Q: The target is a glutaredoxin from Phytophthora ramorum: EILKMIESHVQTYPVMLYMKGTPSAPQCGFSMQVVRILHAQGVSFDSVNVLDHPEIREGVKEFSQWPTIPQLYVKGEFVGGCDIITDMSKSGELAELLAE

The starting minibinder is: RRFLSLEELKAFHRRLFLRRLRRSPNPRSRRRYIRIFLRIMRSLERYFRRRRRNRDDDDDDDDD

This is the structural model for those sequences.
Amino acid sequence: EILKMIESHVQTYPVMLYMKGTPSAPQCGFSMQVVRILHAQGVSFDSVNVLDHPEIREGVKEFSQWPTIPQLYVKGEFVGGCDIITDMSKSGELAELLAE
Amino acid sequence: RRFLSLEELKAFHRRLFLRRLRRSPNPRSRRRYIRIFLRIMRSLERYFRRRRRNRDDDDDDDDD
């Protein structure tokens, strides 16, 4: 089931990004922004291109109860989308979360 | 079909936030999660305001 697969992904990979496109070729400005922020943090992360996987695109919204893409997960916990990650980057909170 | 309302989504994320708080006894982490929780509330309110205005069913709406 798709929700079990999403659970497995976020529990397996310490930093997981559900996005439109790939880190090398983002296909939405919001997804590109999160990728840029993560690259600036120097942190390794895994990603899923939801444009290639409509079931995951819809499933991740149900999993997190969050209606938009991108979605960032850290250590199995939903953190936020583009607006939240941008604010956390500016405040230094994202760096603290990622260093833990 | 039943669709989650703004209030139901806020309640869901409040429960998630409280679980995170119990699992993160570190005062710095707790303050961080409080701030994240408040950002989540604000973002959900903005999302529903835009959705009501636009009546858009397309899931490509990633407005921050």

A: Every structure and outcome here comes from computer prediction, with nothing measured in an assay.

Q: Trial 1 changes the binder's R to N at positions 20 and 35. What happens?

A: It ranks level with the reference, the best design so far, which remains the starting sequence. R20 in the first helix forms a salt bridge with target E77 and a hydrogen bond to the target's F78 backbone, while N20 only grazes E77. In the second helix, N35 trades a salt bridge with target E93 for a hydrogen bond. Neither bridge appears essential.

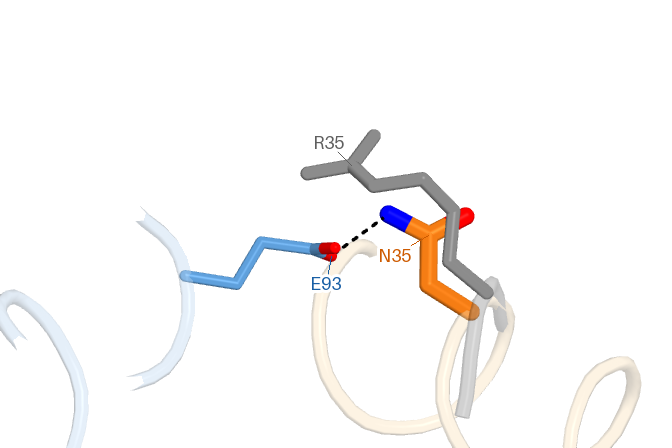
R to N at position 35 beside target E93, with old side chains gray, new ones orange and target residues blue in all close-ups. Each close-up shows one of several predicted models, with close polar atoms joined by dashes; the text follows the consensus of the predictions, so the two can differ.

Q: Trial 2 has R to L at position 20, R to K at 28, S to D at 29 and S to T at 43. How does it fare?

A: The predicted effect is strongly negative, and no reliable pose emerges. S29 hydrogen bonds to target E100, which aspartate might repel. S43 sits against target W66 and bonds to D83, where a branched threonine might crowd. L20 also gives up arginine's polar contacts, so the cause is unresolved.

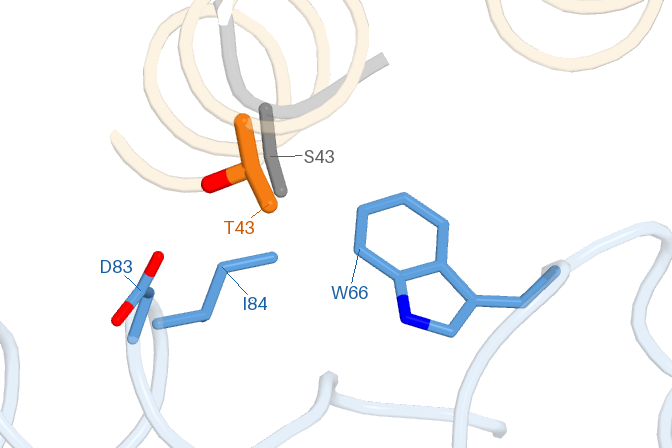
S to T at position 43, with target W66, D83 and I84.

Q: What about trial 3, with L to F at position 16, R to M at 23, Y to N at 47 and D to E at 61?

A: It ranks far lower, without a dependable pose. Methionine cannot keep R23's salt bridge to target E77, and asparagine lacks the ring that Y47 rests on target P67 and T68. The binder's L16 and D61 make little contact beforehand, though a bulkier F16 could need more room.

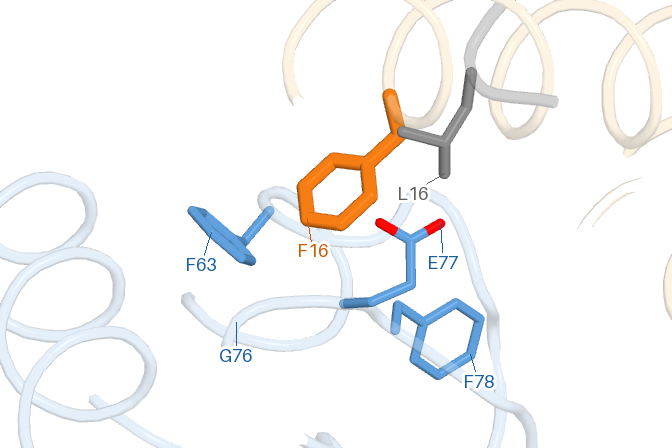
L to F at position 16, with target F63, E77 and F78.

Q: Trial 4 brings L to I at position 9, R to K at 23, I to Y at 36 and R to I at 46. What is predicted?

A: Predicted affinity is about unchanged. I36 lies against target M88, whereas Y36 contacts target V79 and hydrogen bonds to the backbone of F78 and V79. That may offset the salt bridges to target E77 and D83 lost at positions 23 and 46, and I9's looser contact with target Q65.

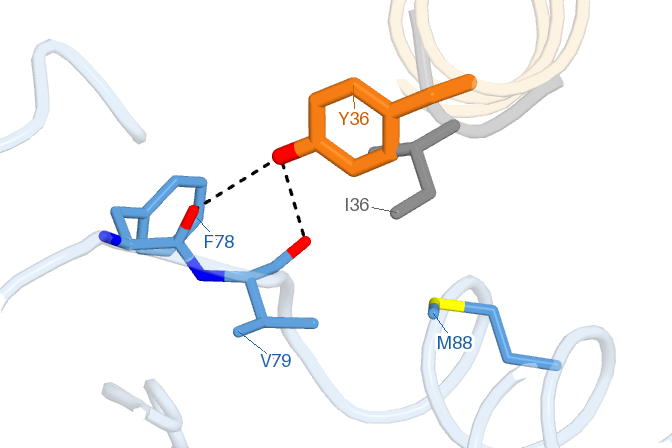
I to Y at position 36, with target F78, V79 and M88.

Q: And trial 5, with H to L at position 13, R to E at 32, Y to E at 47 and D to G at 63?

A: This set is predicted to impair binding severely, leaving the pose uncertain. Leucine cannot make H13's hydrogen bonds to the backbone of target S64 and Q65. R32 pairs with target E96 and E100, which glutamate would probably repel, and position 47 again loses its ring. Any of these could contribute.

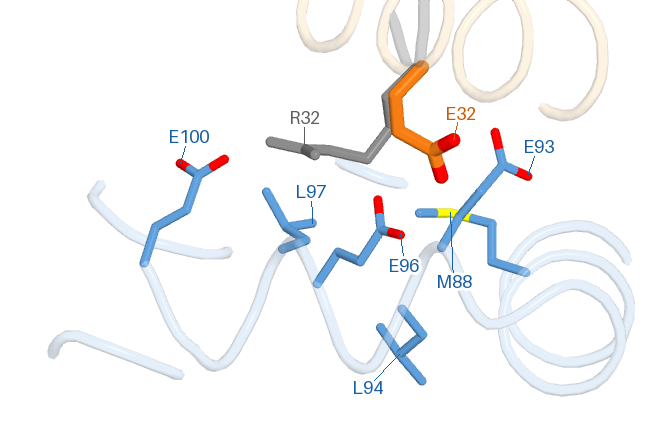
R to E at position 32, laid onto the earlier design's pose, with target E93, E96, L97 and E100.

Q: Trial 6 combines F to S at position 12, R to N at 20, R to W at 32 and D to S at 59. Where does it rank?

A: Lower, with no trustworthy pose. Serine is probably too small to replace F12 against target Q65, and tryptophan puts bulk where R32 forms salt bridges. N20 is tolerated in trial 1 and D59 scarcely reaches the target, so those two swaps are weaker suspects.

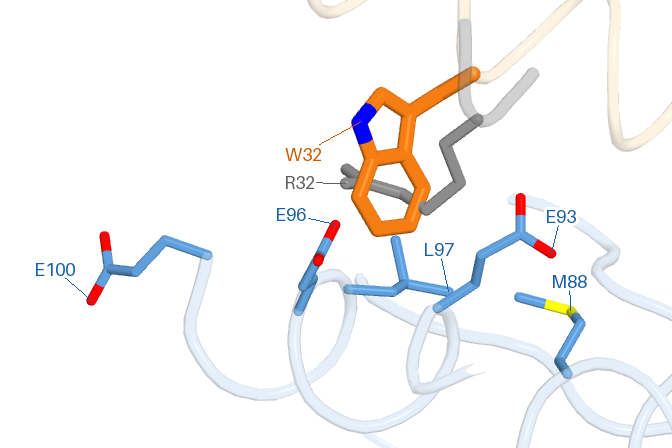
R to W at position 32, with target E93, E96, L97 and E100.

Q: Trial 7 swaps S to L at position 43 and D to R at 64. What follows?

A: Predicted affinity decreases, and the binder has no clear placement. Leucine cannot keep S43's hydrogen bond to target D83 and may be too large beside W66. The binder's D64 only brushes target F30, but reversing its charge could still disturb the acidic tail.

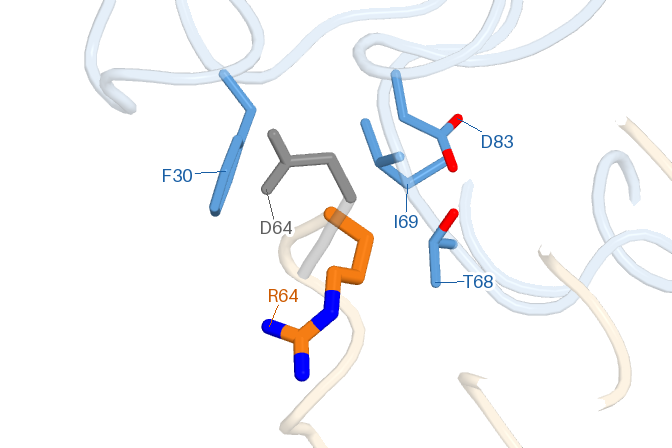
D to R at position 64, laid onto the earlier design's pose, with target F30, T68, I69 and D83.

Q: How does trial 8 do, with R to L at position 20 and R to K at 35?

A: The predicted effect is negative, again without a reliable pose. Lysine retains the positive charge facing target E93, so leucine beside target E77 seems the likelier problem. Since asparagine is tolerated at 20, polarity may matter more there than charge.

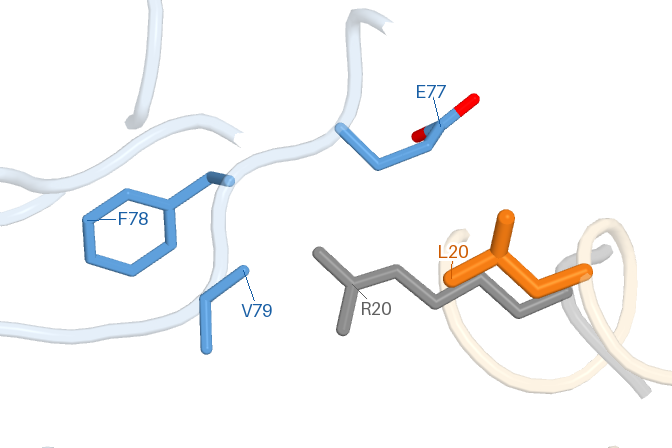
R to L at position 20, with target E77, F78 and V79.

Q: Trial 9 makes R to N at position 2 and I to Q at 40. What is the result?

A: Predicted affinity increases greatly, and this becomes the reference. Q40 keeps isoleucine's packing against target W66 and I84, and its amide adds a hydrogen bond to the target's V79 backbone. The binder's H13 also gains contact with W66. Position 2 has no steady contact before or after, which points toward Q40, although the swaps are not tested separately.

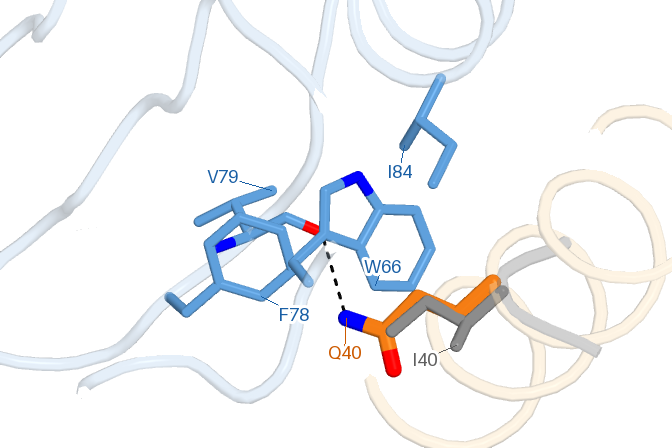
I to Q at position 40, with target W66, F78, V79 and I84.

Q: Trial 10 has Y to L at position 33, Y to W at 47, R to G at 55 and D to P at 64. How does it compare?

A: It ranks about the same, so the reference stays. W47 covers target P67 and T68 as tyrosine does, suggesting either ring serves. P64 exchanges backbone hydrogen bonds with target I69 and C82 for packing against F30, and removes a negative charge near target D83. Positions 33 and 55 have little contact to lose.

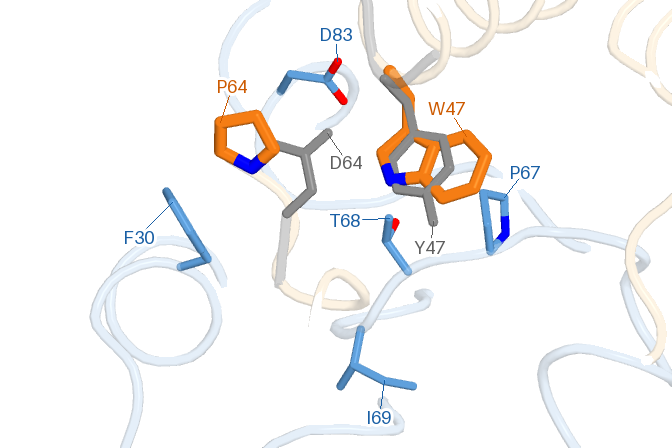
D to P at position 64 and Y to W at 47, with target F30, P67, T68 and D83.

Q: What do R to P at position 35 and R to Y at 39 do in trial 11?

A: The predicted effect is neutral. Both salt bridges to target E93 disappear, but P35 still touches it. Y39 hydrogen bonds to it and preserves arginine's packing against target I84, D87 and M88. Covering that surface may count for more than charge.

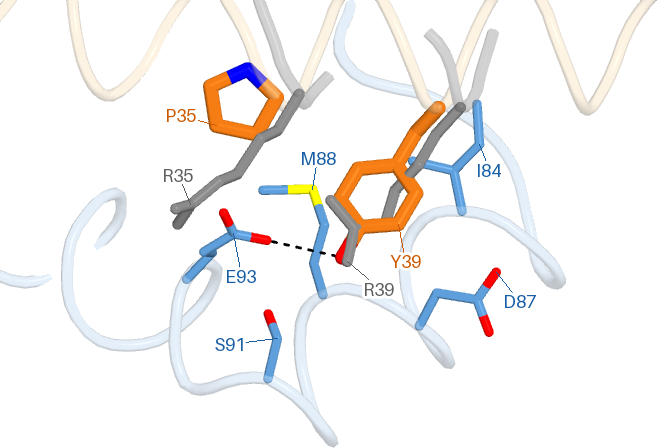
R to Y at position 39 and R to P at 35, with target I84, D87, M88 and E93.

Q: And R to L at position 35 with D to Q at 60, in trial 12?

A: Predicted affinity holds steady. L35 leans on target E93 without a salt bridge, and Q60 drops the tail's bridge to target R57. Both charge pairs look dispensable here.

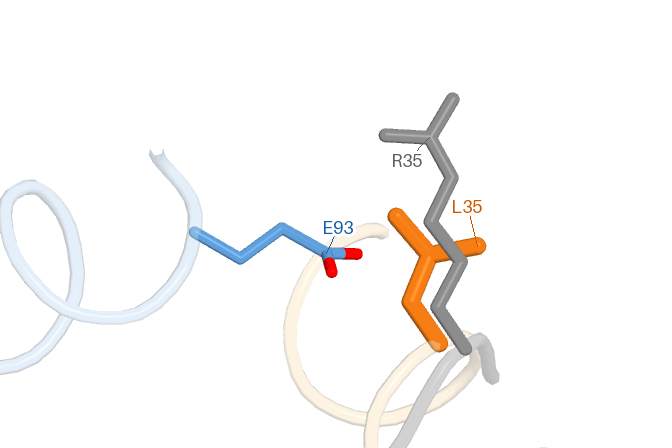
R to L at position 35, with target E93.

Q: Trial 13 combines R to N at position 39, L to I at 44, D to R at 59 and D to Q at 60. What happens?

A: It ranks much lower. The short N39 reaches only target I84, losing D87, M88 and E93. I44 keeps target W66 but loses P67. Neither R59 nor Q60 holds a contact, and R59 may be repelled by target R57. Because Q60 is tolerated in trial 12, the lost packing or the reversed charge is a likelier cause.

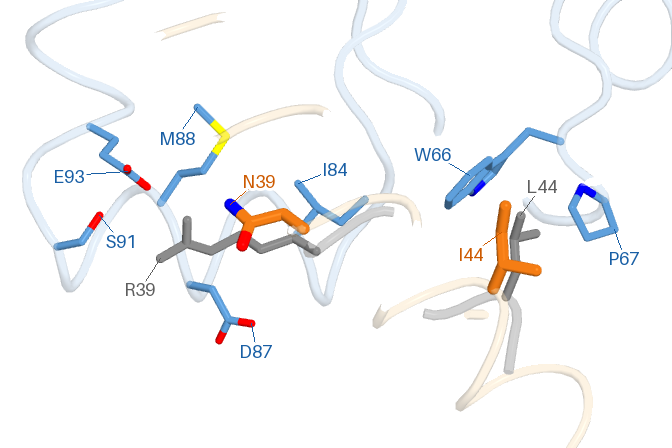
R to N at position 39 and L to I at 44, with target W66, P67, I84, D87, M88 and E93.

Q: Trial 14 uses R to K at position 35, S to N at 43, R to Q at 46 and Y to I at 47. What is predicted?

A: The swaps are predicted to impair binding. K35 and Q46 lose the salt bridges to target E93 and D83, and the binder's D60 loses its bridge to R57, though each loss is tolerated earlier. N43 keeps serine's contacts, while I47 keeps tyrosine's and adds target W66. The contacts therefore offer no clear explanation.

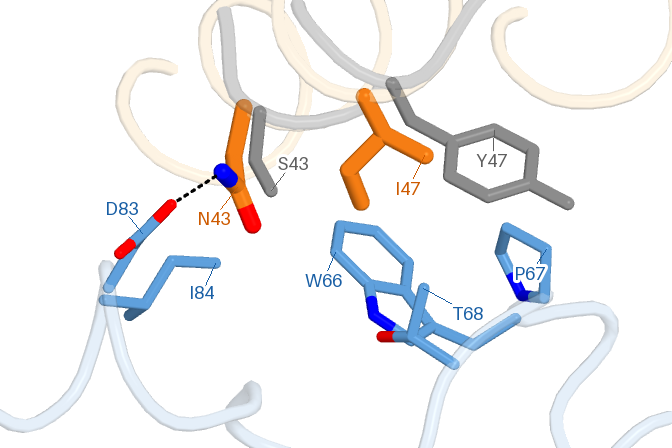
S to N at position 43 and Y to I at 47, with target W66, P67, T68 and D83.

Q: Trial 15 has R to P at position 1, F to L at 3, L to M at 9 and D to P at 64. How does it fare?

A: The predicted effect is positive, making this the new reference. L3 nestles against target K61 and P67, where phenylalanine has no steady contact. M9 retains target Q65, the binder's L4 regains it, P64 meets target F30, and P1 stays free. Salt bridges from R20 and D60 vanish. P64 also appears in the neutral trial 10, so closer packing at the N-terminus is a plausible source of the gain.

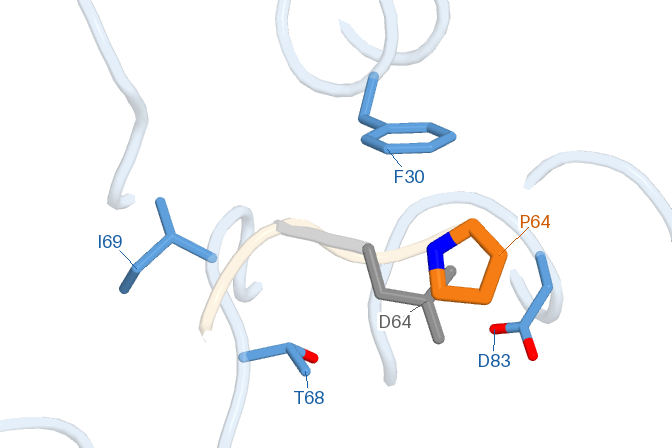
D to P at position 64, with target F30, T68, I69 and D83.

Q: What about trial 16, with N to A at position 2, R to Y at 39, S to N at 43 and D to N at 63?

A: Predicted affinity decreases. A2 keeps the contacts with target E62 and Q65, but Y39 forfeits salt bridges to target D87 and E93. N43 loses target D83 and I84, and N63 loses hydrogen bonds to the target's C82 and D83 backbone. Every design replacing S43 ranks lower, which suggests a preference for serine, though other swaps always accompany it.

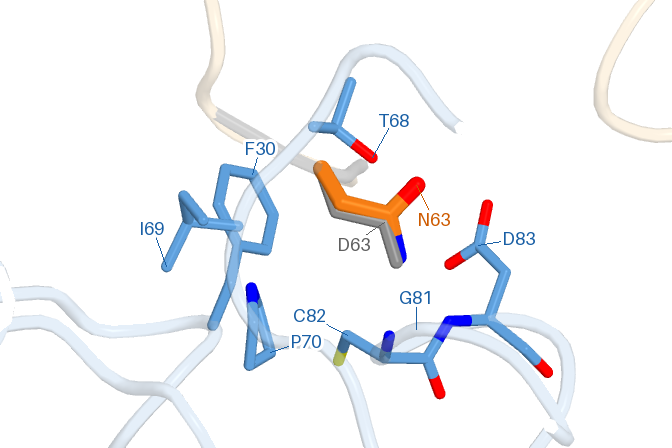
D to N at position 63, with target T68, I69, C82 and D83.

Q: Trial 17 makes R to A at position 28, R to L at 32, Q to I at 40 and D to A at 63. Where does it rank?

A: Roughly level with the reference. Salt bridges to target E96 and E100 go, while L32 lies against target E93, E96 and L97. I40 trades the hydrogen bond to target V79 for contact with F78, and A63 gives up aspartate's hydrogen bonds. New packing may compensate, and Q40 is evidently not indispensable in this combination.

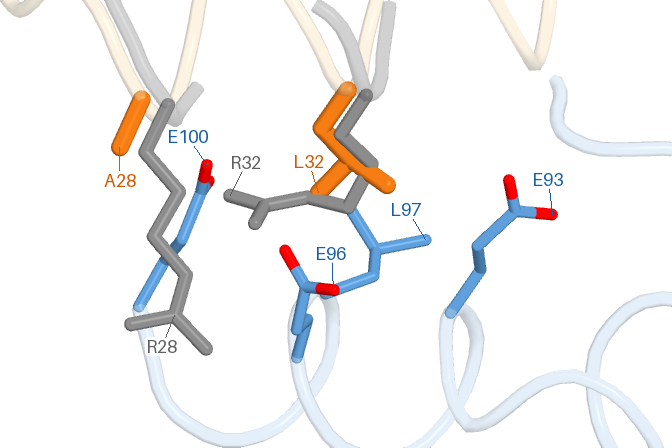
R to L at position 32 and R to A at 28, with target E93, E96, L97 and E100.

Q: Trial 18 brings F to Y at position 12, L to I at 44, R to E at 46 and D to E at 62. What changes?

A: Predicted affinity hardly moves. Y12 loses target S64, I44 loses target P67, and E46 breaks the salt bridge to target D83. The binder's longer E62 leaves target K20 and hydrogen bonds to the backbone of I69, C82 and D83, perhaps balancing those losses. I44 now seems a weaker explanation for trial 13.

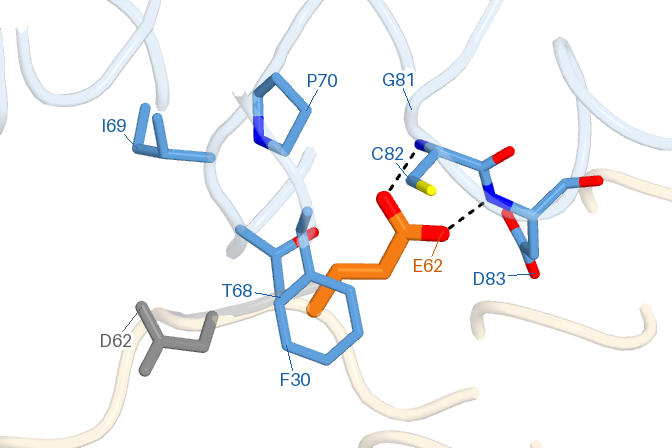
D to E at position 62, with target F30, I69, C82 and D83.

Q: Trial 19 has E to P at position 7, P to A at 27, R to V at 32 and D to A at 63. What is the outcome?

A: It is predicted to improve binding and becomes the reference. V32 touches target E96 without arginine's salt bridges. A63 sheds hydrogen bonds but also a negative charge near target D83. Elsewhere, P1, Y33 and I36 gain packing against target E58, E100 and V79, respectively. P7 and A27 have no steady contacts and could act through the helices' shape. The contacts do not single out a cause.

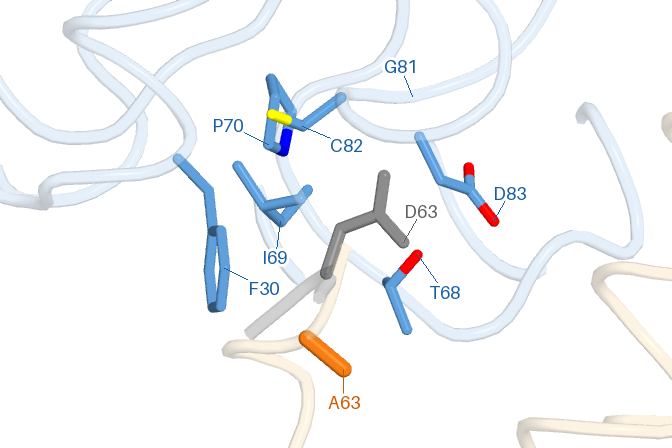
D to A at position 63, with target F30, T68, I69 and D83.

Q: Which design ranks highest overall?

A: The one from trial 19, which also carries the swaps from trials 9 and 15. It ranks far above the start, with a confidently predicted interface: PNLLSLPEMKAFHRRLFLRRLRRSPNARSRRVYIRIFLRQMRSLERYFRRRRRNRDDDDDDDAP

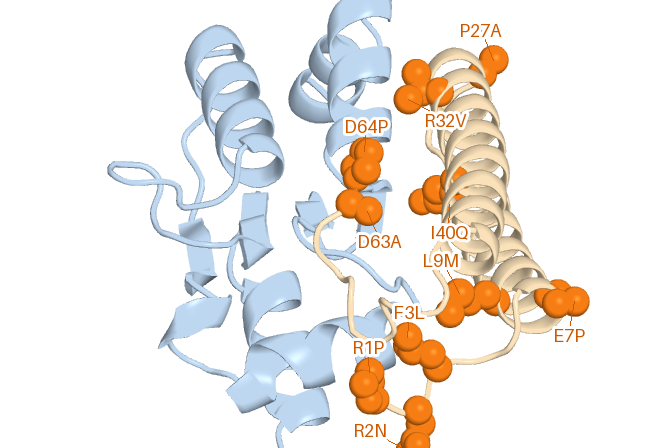
The final complex, with the target pale blue, the binder pale orange and side chains that differ from the start as orange spheres.

Q: What does this target want from a binder?

A: The predictions favor close packing around target Q65, W66, P67 and I84, supported by hydrogen bonds to the target's backbone. On the binder, that means nonpolar side chains at 3, 4, 9 and 44, rings at 12 and 47, and histidine at 13. Glutamine at 40 both packs and hydrogen bonds, a small serine suits 43, and 39 appears to need arginine's or tyrosine's reach across target I84 and D87.

Many salt bridges look negotiable: position 35 accepts varied side chains, and 32 accepts valine or leucine. The tail keeps acidic residues near target K20 and R57, but can end in uncharged ones beside F30 and D83.

The predictions disfavor designs with leucine at 20, larger residues at 43, no ring at 47, asparagine at 39, arginine in the acidic tail, or acids at 29 and 32 facing the target's glutamates. All of these come from combined swaps, so each preference remains an inference.